# Designing a nanobody against Zeta toxin

A glutamine on a helix of Zeta toxin sits at the heart of this site, where the starting nanobody's CDR3 backbone hydrogen-bonds to it. Around it lie a nonpolar patch and a rim of charged side chains.

Target sequence: MQAVLFIGLQASGKSSFYKDRFFSTHVRINLDQLRTRHREQKLLSVCLETDLPFVIDNTNPTRRIRSAYIAAARAARYSVIGYYFQSRVEQCLTRNRLRPKPVPDVGILSTARTLERPAFDEGFDALRYVRLTDSGFIDEEWCDAVQ

Starting nanobody: QVQLVESGGGLVQAGGSLRLSCAVSGRSVSRYNMGWFRQAPGKEREFVAGIRWSGGSTYVADSAKGRFTISRDNAKNSVYLQMDSLKPEDTALYYCAAMVLNFNDKDWLEEDFIYWGQGTQVTVSS

Co-folded model of the target and the binder:
Amino acid sequence: MQAVLFIGLQASGKSSFYKDRFFSTHVRINLDQLRTRHREQKLLSVCLETDLPFVIDNTNPTRRIRSAYIAAARAARYSVIGYYFQSRVEQCLTRNRLRPKPVPDVGILSTARTLERPAFDEGFDALRYVRLTDSGFIDEEWCDAVQ
Amino acid sequence: QVQLVESGGGLVQAGGSLRLSCAVSGRSVSRYNMGWFRQAPGKEREFVAGIRWSGGSTYVADSAKGRFTISRDNAKNSVYLQMDSLKPEDTALYYCAAMVLNFNDKDWLEEDFIYWGQGTQVTVSS
Repeated sequence: MQAVLFIGLQASGKSSFYKDRFFSTHVRINLDQLRTRHREQKLLSVCLETDLPFVIDNTNPTRRIRSAYIAAARAARYSVIGYYFQSRVEQCLTRNRLRPKPVPDVGILSTARTLERPAFDEGFDALRYVRLTDSGFIDEEWCDAVQ
Repeated sequence: QVQLVESGGGLVQAGGSLRLSCAVSGRSVSRYNMGWFRQAPGKEREFVAGIRWSGGSTYVADSAKGRFTISRDNAKNSVYLQMDSLKPEDTALYYCAAMVLNFNDKDWLEEDFIYWGQGTQVTVSS
């Protein structure tokens, strides 16, 4: 089973990418939609107990936050796949302002200050880099030089 | 269905010791971060001790530090709370609880726990 972690700023394209690539195959676990950590715990527990593939569609900015999801997934013997979304602050601020329900700019700026690049030593079996372009998403292998 | 059943509570003299047990059924205890909470009459429920599934690292609340020890026995699918040097203020209903995600080693938040036992009473007399 796959446990997919999205990593990136608000308005970096995570939810659109979920809809494009994972809507039919993976349960979406999104804290903004669930509103509470308790509901997140319960939905995640159901996925892990019933062998459902899922996507953690949150910002997941730090190694400490990611380690909780990775530990839970690996304990259930899931493959852990990370998708890092290109997180250029000015682009994310611009996209956010055009969203139907924008978040305050301070939320994006705060996340940008704490955002840590993913690394394989966190326990990812695969890492991908995602960019949103005029012609859609580009999904490529992770390397340390990407931004 | 995951169930948690506490046992080992009772009446004990101040300065004494007691060992609480939490039997886990339905799934392996090794899949959960396990914790003990307690609630004294008229007070809010408070965290006592926790043990992570991975690596077995533990955290004990300041009020119990040096006196209480949490441990896990995967073969018996159980978690234990060894309570030494008991004080009258340790009198409470003690709950075993389980959660899947733990984001912070020090902050074992009650709202993150999704499975709870019914509790076992500990009464410490002077």

That glutamine is Gln41. The binder's CDR3 also covers target Leu44, Ile65, Ala68 and Tyr69, while CDR1 reaches Glu49 and CDR2 meets Ala71 and Ala75. Numbering runs sequentially along each chain and follows no antibody scheme. All structures and outcomes here are computed from models of the interface, not measured.

## Trial 1: F113Y and I114N

Carrying F113Y and I114N, the binder is predicted to attach far less firmly than the starting design, which remains the current lead. In CDR3, Ile114 lies against target His38, Gln41 and Lys42, and Phe113 grazes His38. The variant cannot be placed reliably, so its contacts are unknown. Both swaps add polarity where nonpolar packing may be needed, but their effects are not separated.

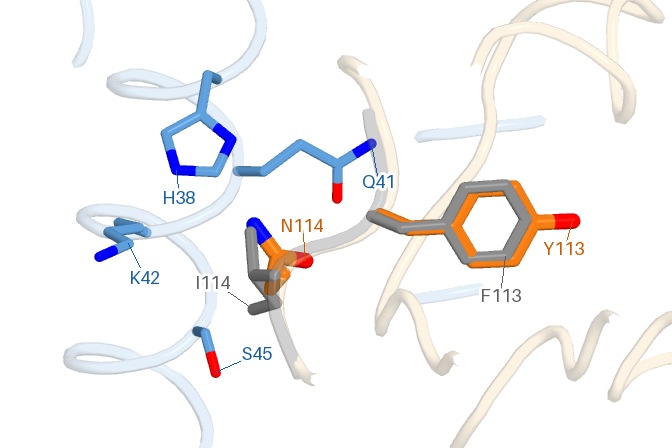
I114N and F113Y laid onto the earlier design's pose, with old side chains gray, new ones orange, and target His38, Gln41, Lys42 and Ser45 blue. The close-ups each come from a single predicted structure, whose polar contacts are dashed; the text goes by what most predictions agree on, which may be fewer bonds.

## Trial 2: G55D

Predicted binding strength for the G55D variant is higher than for the current lead, and the swap is carried forward. Neither glycine nor aspartate at this CDR2 position keeps a lasting contact with the target, so the contacts do not explain the gain.

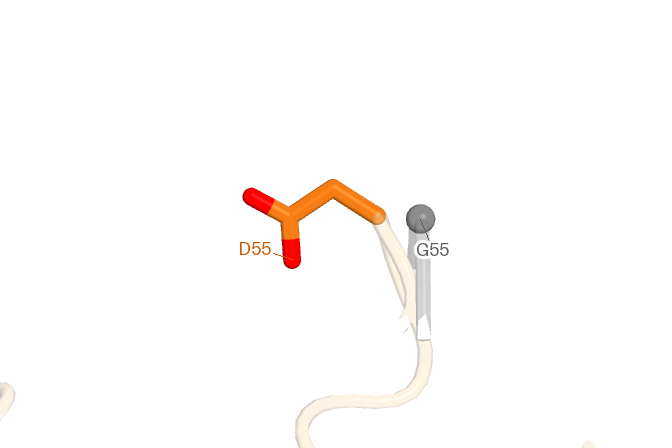
G55D, with no target residue near enough to be drawn.

## Trial 3: M99T and D112Q

With M99T and D112Q, the modelled complex appears less stable than the current lead, so both are dropped. In CDR3, Thr99 hydrogen-bonds to target Gln41, which methionine only brushes. Binder Asp112 lightly touches Arg37 and Gln41, and its replacement is similarly loose against His38 and Gln41. Binder Arg31 also loses contact with target Ala76. That loss, or removing a negative charge near Arg37, may outweigh the new bond.

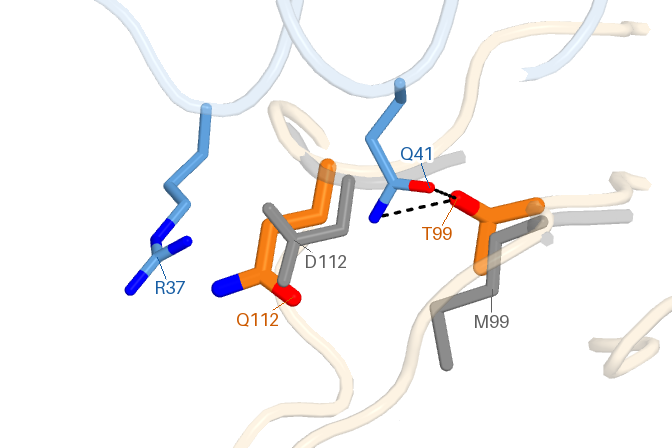
D112Q and M99T beside target Arg37 and Gln41.

## Trial 4: N104S and L109P

With N104S and L109P, the binder is expected to attach more firmly, and both join G55D in the current lead. Binder Asn104 skims target Arg64, whereas serine has no persistent contact, and neither does position 109 before or after. Proline might stiffen CDR3 in a useful shape, but the contacts offer no explanation and neither swap is tested alone.

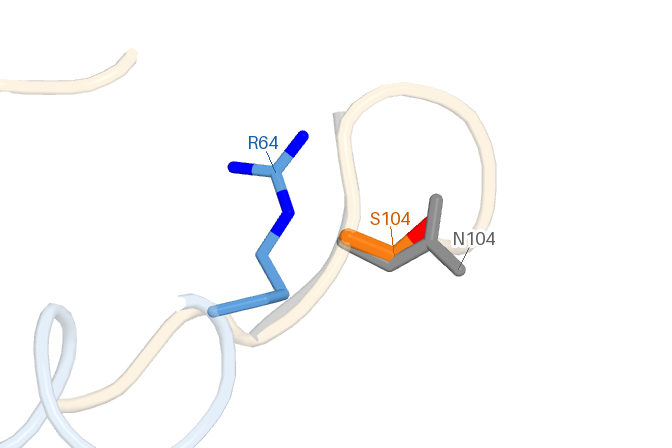
N104S beside target Arg64.

## Trial 5: V29I and D112V

Computed binding strength for the variant with V29I and D112V is far lower than for the current lead, which stands. Position 29 in CDR1 stays clear of the target. Binder Val112 rests against target Arg37 and Gln41 more fully than aspartate does, but has no charge to complement the arginine. Both trials that remove Asp112 lose ground, suggesting that the acid matters, although each includes another swap.

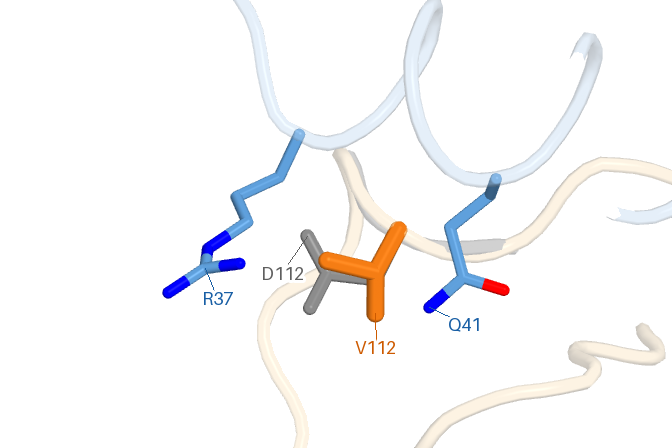
D112V beside target Arg37 and Gln41.

## Trial 6: S28K

Carrying S28K, the modelled complex appears about as stable as the current lead, and the swap is not kept. Ser28 in CDR1 has no regular partner, while lysine forms a salt bridge with target Asp51. At the edge of a site, such a pair may only repay the cost of shedding water and fixing a flexible side chain.

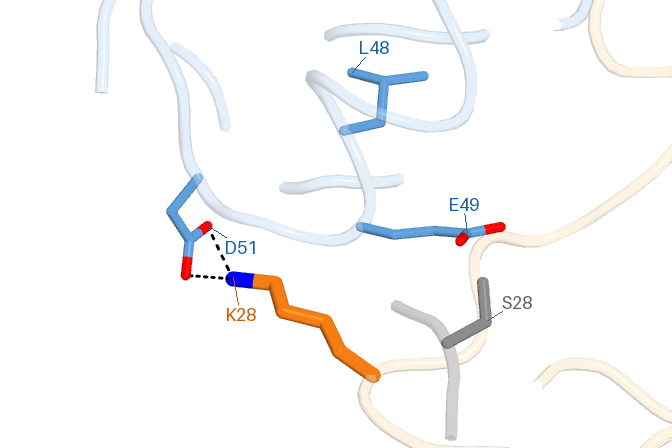
S28K near target Leu48, Glu49 and Asp51.

## Trial 7: F103N

With F103N, the binder is predicted to hold the target far less firmly, so Phe103 stays. Its ring in CDR3 nestles among target Arg37, Ile65, Ala68 and Tyr69. Asparagine gives up that packing, leaving a backbone hydrogen bond to Arg64. Elsewhere, binder Leu101 loses target Glu40 and binder Trp53 gains Ala72. A small polar side chain probably cannot cover this largely hydrophobic patch.

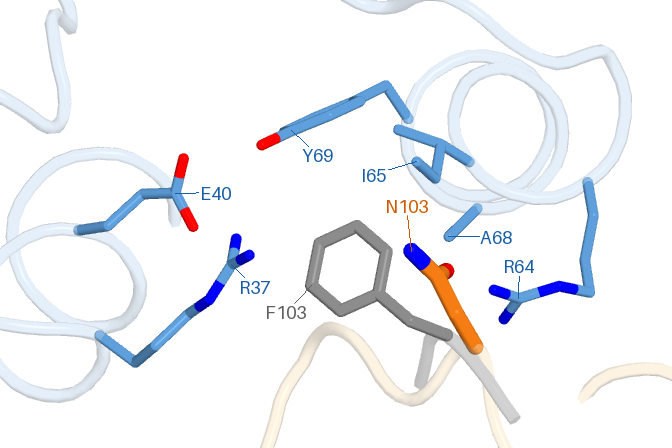
F103N among target Arg37, Arg64, Ile65, Ala68 and Tyr69.

## Trial 8: L101S

Predicted binding strength for L101S falls far below that of the current lead, and the swap is discarded. Leu101 in CDR3 fits between target Glu40, Gln41, Leu44, Ala68 and Tyr69, and its backbone hydrogen-bonds to Gln41. The serine variant finds no dependable placement. Leucine likely acts as an anchor between the helices, filling space that serine is too short and polar to occupy.

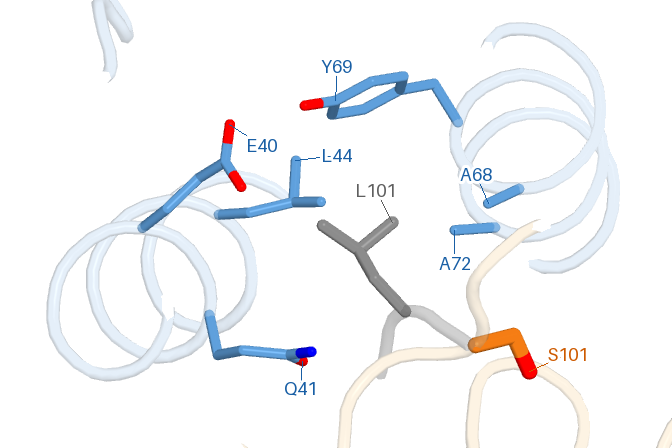
L101S laid onto the earlier design's pose, among target Glu40, Gln41, Leu44, Ala68 and Tyr69.

## Trial 9: W53L

With W53L, the computed complex appears more stable than the current lead, and the swap is carried forward. In CDR2, tryptophan leans on target Ala75, whereas leucine settles against Ala71. Binder Arg31 gains a hydrogen bond to the backbone of target Leu48, while binder Ile114 loses His38. A smaller aliphatic side chain may fit this alanine-rich surface better and let CDR1 adjust.

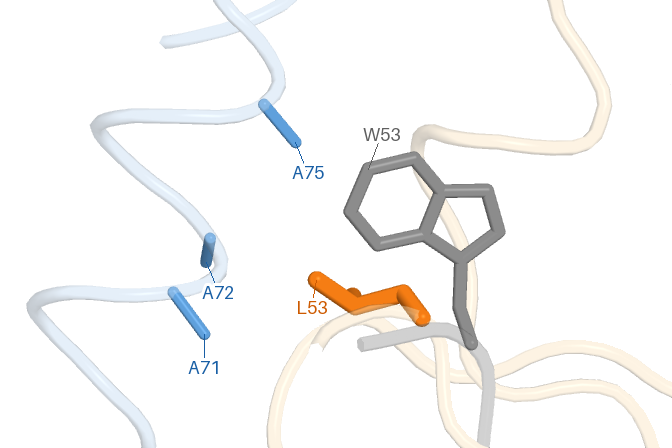
W53L beside target Ala71, Ala72 and Ala75.

## Trial 10: F113G

Carrying F113G, the binder is expected to attach far less firmly, so the current lead is unchanged. Binder Phe113 only grazes target His38, yet the glycine variant has no reliable bound position. So light a contact does not explain the loss. The ring may instead support the fold of CDR3, a role that the added hydroxyl in trial 1 could also disturb.

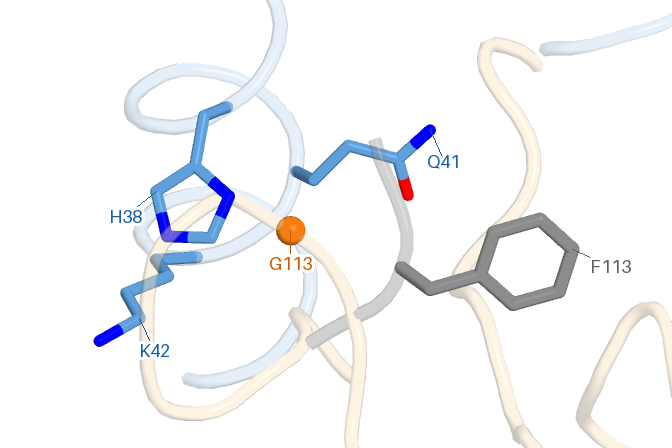
F113G laid onto the earlier design's pose, near target His38, Gln41 and Lys42.

## Trial 11: R27P and V100R

Modelled binding strength with R27P and V100R is far lower than for the current lead, and neither is kept. Arg27 in CDR1 lies along target Glu49 and hydrogen-bonds to its backbone. Val100 in CDR3 sits against target Leu44 and Ser45, with its own backbone bonded to Gln41. The variant's placement is uncertain. Arginine may crowd the valine's space, and proline cannot donate a hydrogen bond, so either could be responsible.

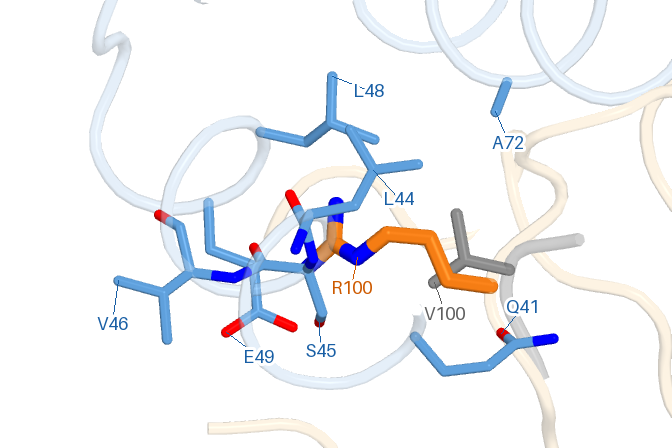
V100R laid onto the earlier design's pose, near target Gln41, Leu44, Ser45 and Glu49.

## Trial 12: R31F

With R31F, the predicted complex appears about as stable as the current lead, which keeps Arg31. Phenylalanine at this CDR1 position gives up the hydrogen bond to target Leu48 but covers Ala75 as well as Ala76. Binder Arg27 moves its hydrogen bond from the backbone of Glu49 to that of Leu48, and binder Ile114 regains target His38. The gains and losses seem to cancel.

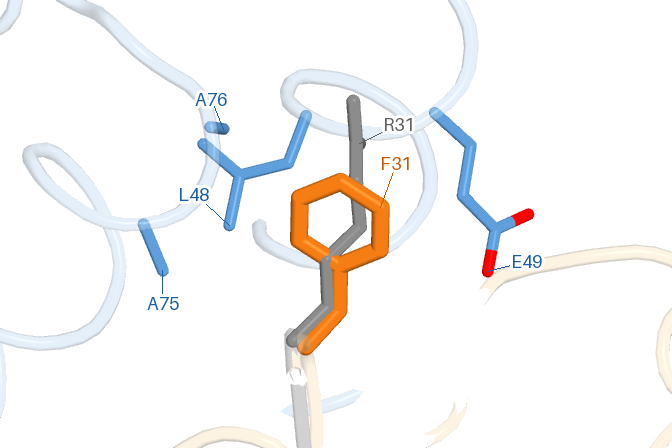
R31F near target Leu48, Glu49, Ala75 and Ala76.

## Trial 13: L101I and F103W

Carrying L101I and F103W, the binder is predicted to attach far less firmly, and both are dropped. Binder Ile101 keeps the backbone bond to target Gln41 but no longer packs against Glu40 or Gln41. Binder Trp103 takes up those residues and hydrogen-bonds to Tyr69, while losing Ala68. Binder Asp105 also gains target Arg64. Both swaps stay hydrophobic, so shape probably matters here, although the loss cannot be assigned to either alone.

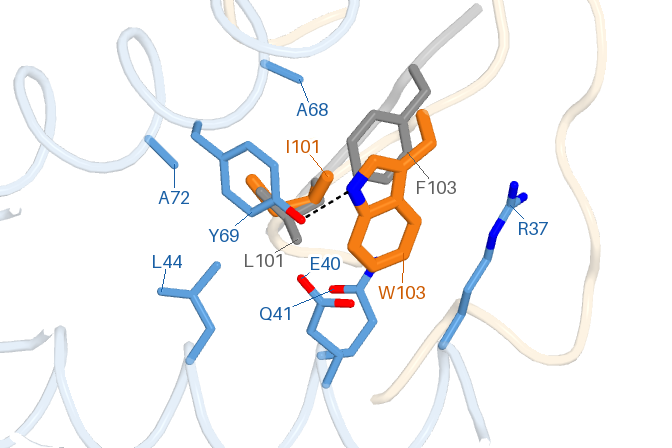
F103W and L101I among target Arg37, Glu40, Gln41, Leu44, Ala68 and Tyr69.

## Trial 14: L53Y and M99L

Computed binding strength with L53Y and M99L is lower than for the current lead, which stands. Where binder Leu53 meets only target Ala71, tyrosine spans Ala71, Ala72 and Ala75 and hydrogen-bonds to the backbones of Ala71 and Ala72. Binder Leu99 presses more closely on Gln41 than methionine does, and binder Phe113 and Ile114 gain contacts with His38. However, binder Arg31 loses its bond to Leu48, and binder Val100 loses Leu44. The new contacts may come at the expense of more valuable ones.

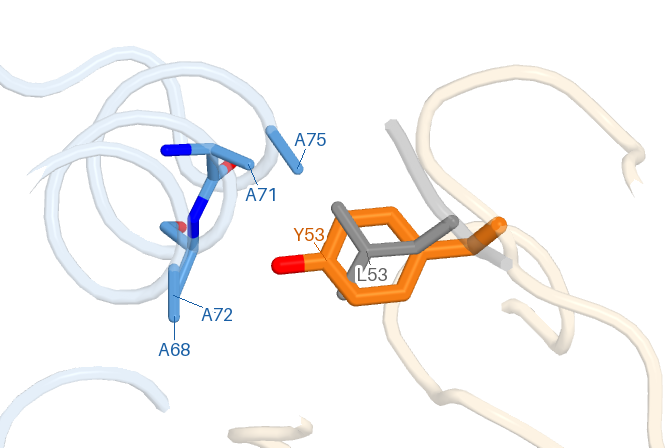
L53Y beside target Ala68, Ala71, Ala72 and Ala75.

## Trial 15: M99Y

With M99Y, the modelled complex appears less stable than the current lead, so binder Met99 stays. Tyrosine turns a glancing contact with target Gln41 into packing, but neighboring binder Val100 loses target Ser45. Every replacement tried at position 99 engages Gln41 more, and none of those variants improves. Closer contact here may unsettle the loop, though only this trial isolates the position.

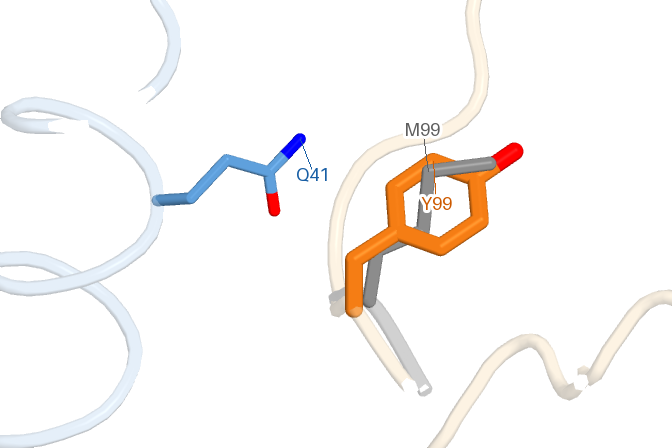
M99Y beside target Gln41.

## Trial 16: Y32N

Carrying Y32N, the binder is expected to attach less firmly, and the swap is not kept. Tyr32 in CDR1 hydrogen-bonds to target Glu49, which the shorter asparagine does not reach. Binder Arg27 trades its bond to the Glu49 backbone for a salt bridge with that residue and a hydrogen bond to Ser45, while binder Arg31 gains Ala75. This rearrangement apparently does not make up for the tyrosine.

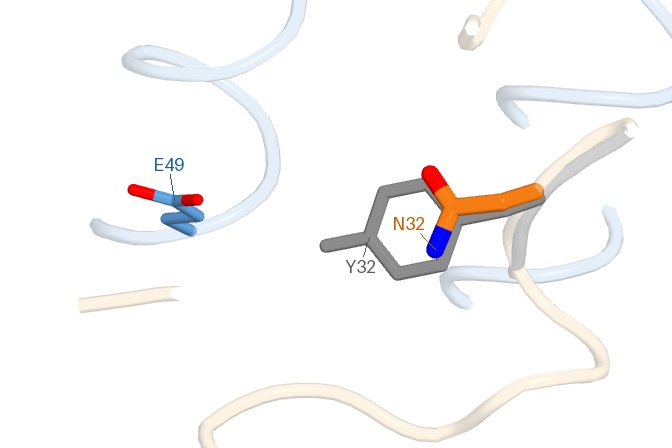
Y32N beside target Glu49.

## The design with W53L, G55D, N104S and L109P

The best design overall comes from trial 9 and carries W53L, G55D, N104S and L109P. It is predicted to bind far better than the start, and its interface is modelled with confidence.

Final sequence: QVQLVESGGGLVQAGGSLRLSCAVSGRSVSRYNMGWFRQAPGKEREFVAGIRLSDGSTYVADSAKGRFTISRDNAKNSVYLQMDSLKPEDTALYYCAAMVLNFSDKDWPEEDFIYWGQGTQVTVSS

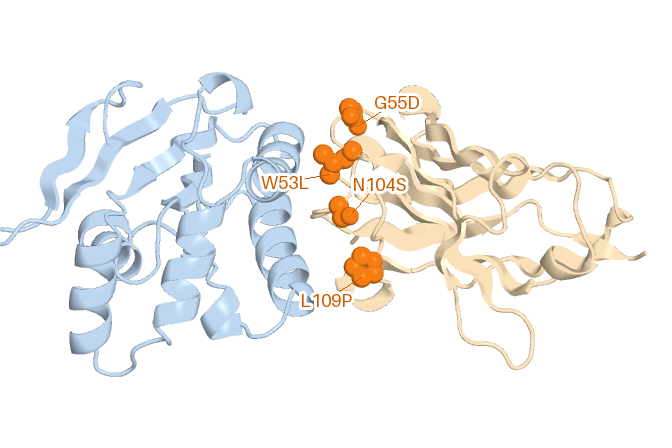
The whole final complex, with the target pale blue, the binder pale orange, and the side chains that differ from the start as orange spheres.

## What this target wants from a binder

The predictions favor a closely fitted hydrophobic core in CDR3: Leu101 against target Leu44, Ala68 and Tyr69, Phe103 against Arg37, Ile65, Ala68 and Tyr69, and a compact Val100 alongside. The backbones of Val100 and Leu101 hydrogen-bond to target Gln41. Around this core, they favor keeping the binder's flexible Met99 and aromatic Phe113 and, on evidence from paired swaps, acidic Asp112 and nonpolar Ile114. Target Glu49 is met by hydrogen bonds from binder Arg27, Tyr32 and Tyr115.

In CDR2, the models prefer leucine to tryptophan at 53, facing the target's alanines, and aspartate to glycine at 55. They also favor Ser104 with Pro109 in CDR3, although positions 55, 104 and 109 make no lasting target contact.

They disfavor small polar side chains at binder positions 101 and 103, reshaping that pair to isoleucine and tryptophan, removing the ring at 113 or 32, and tyrosine at 99. Extra contacts alone are a poor guide: a salt bridge from position 28 or broader packing from 31 leaves predicted binding about the same.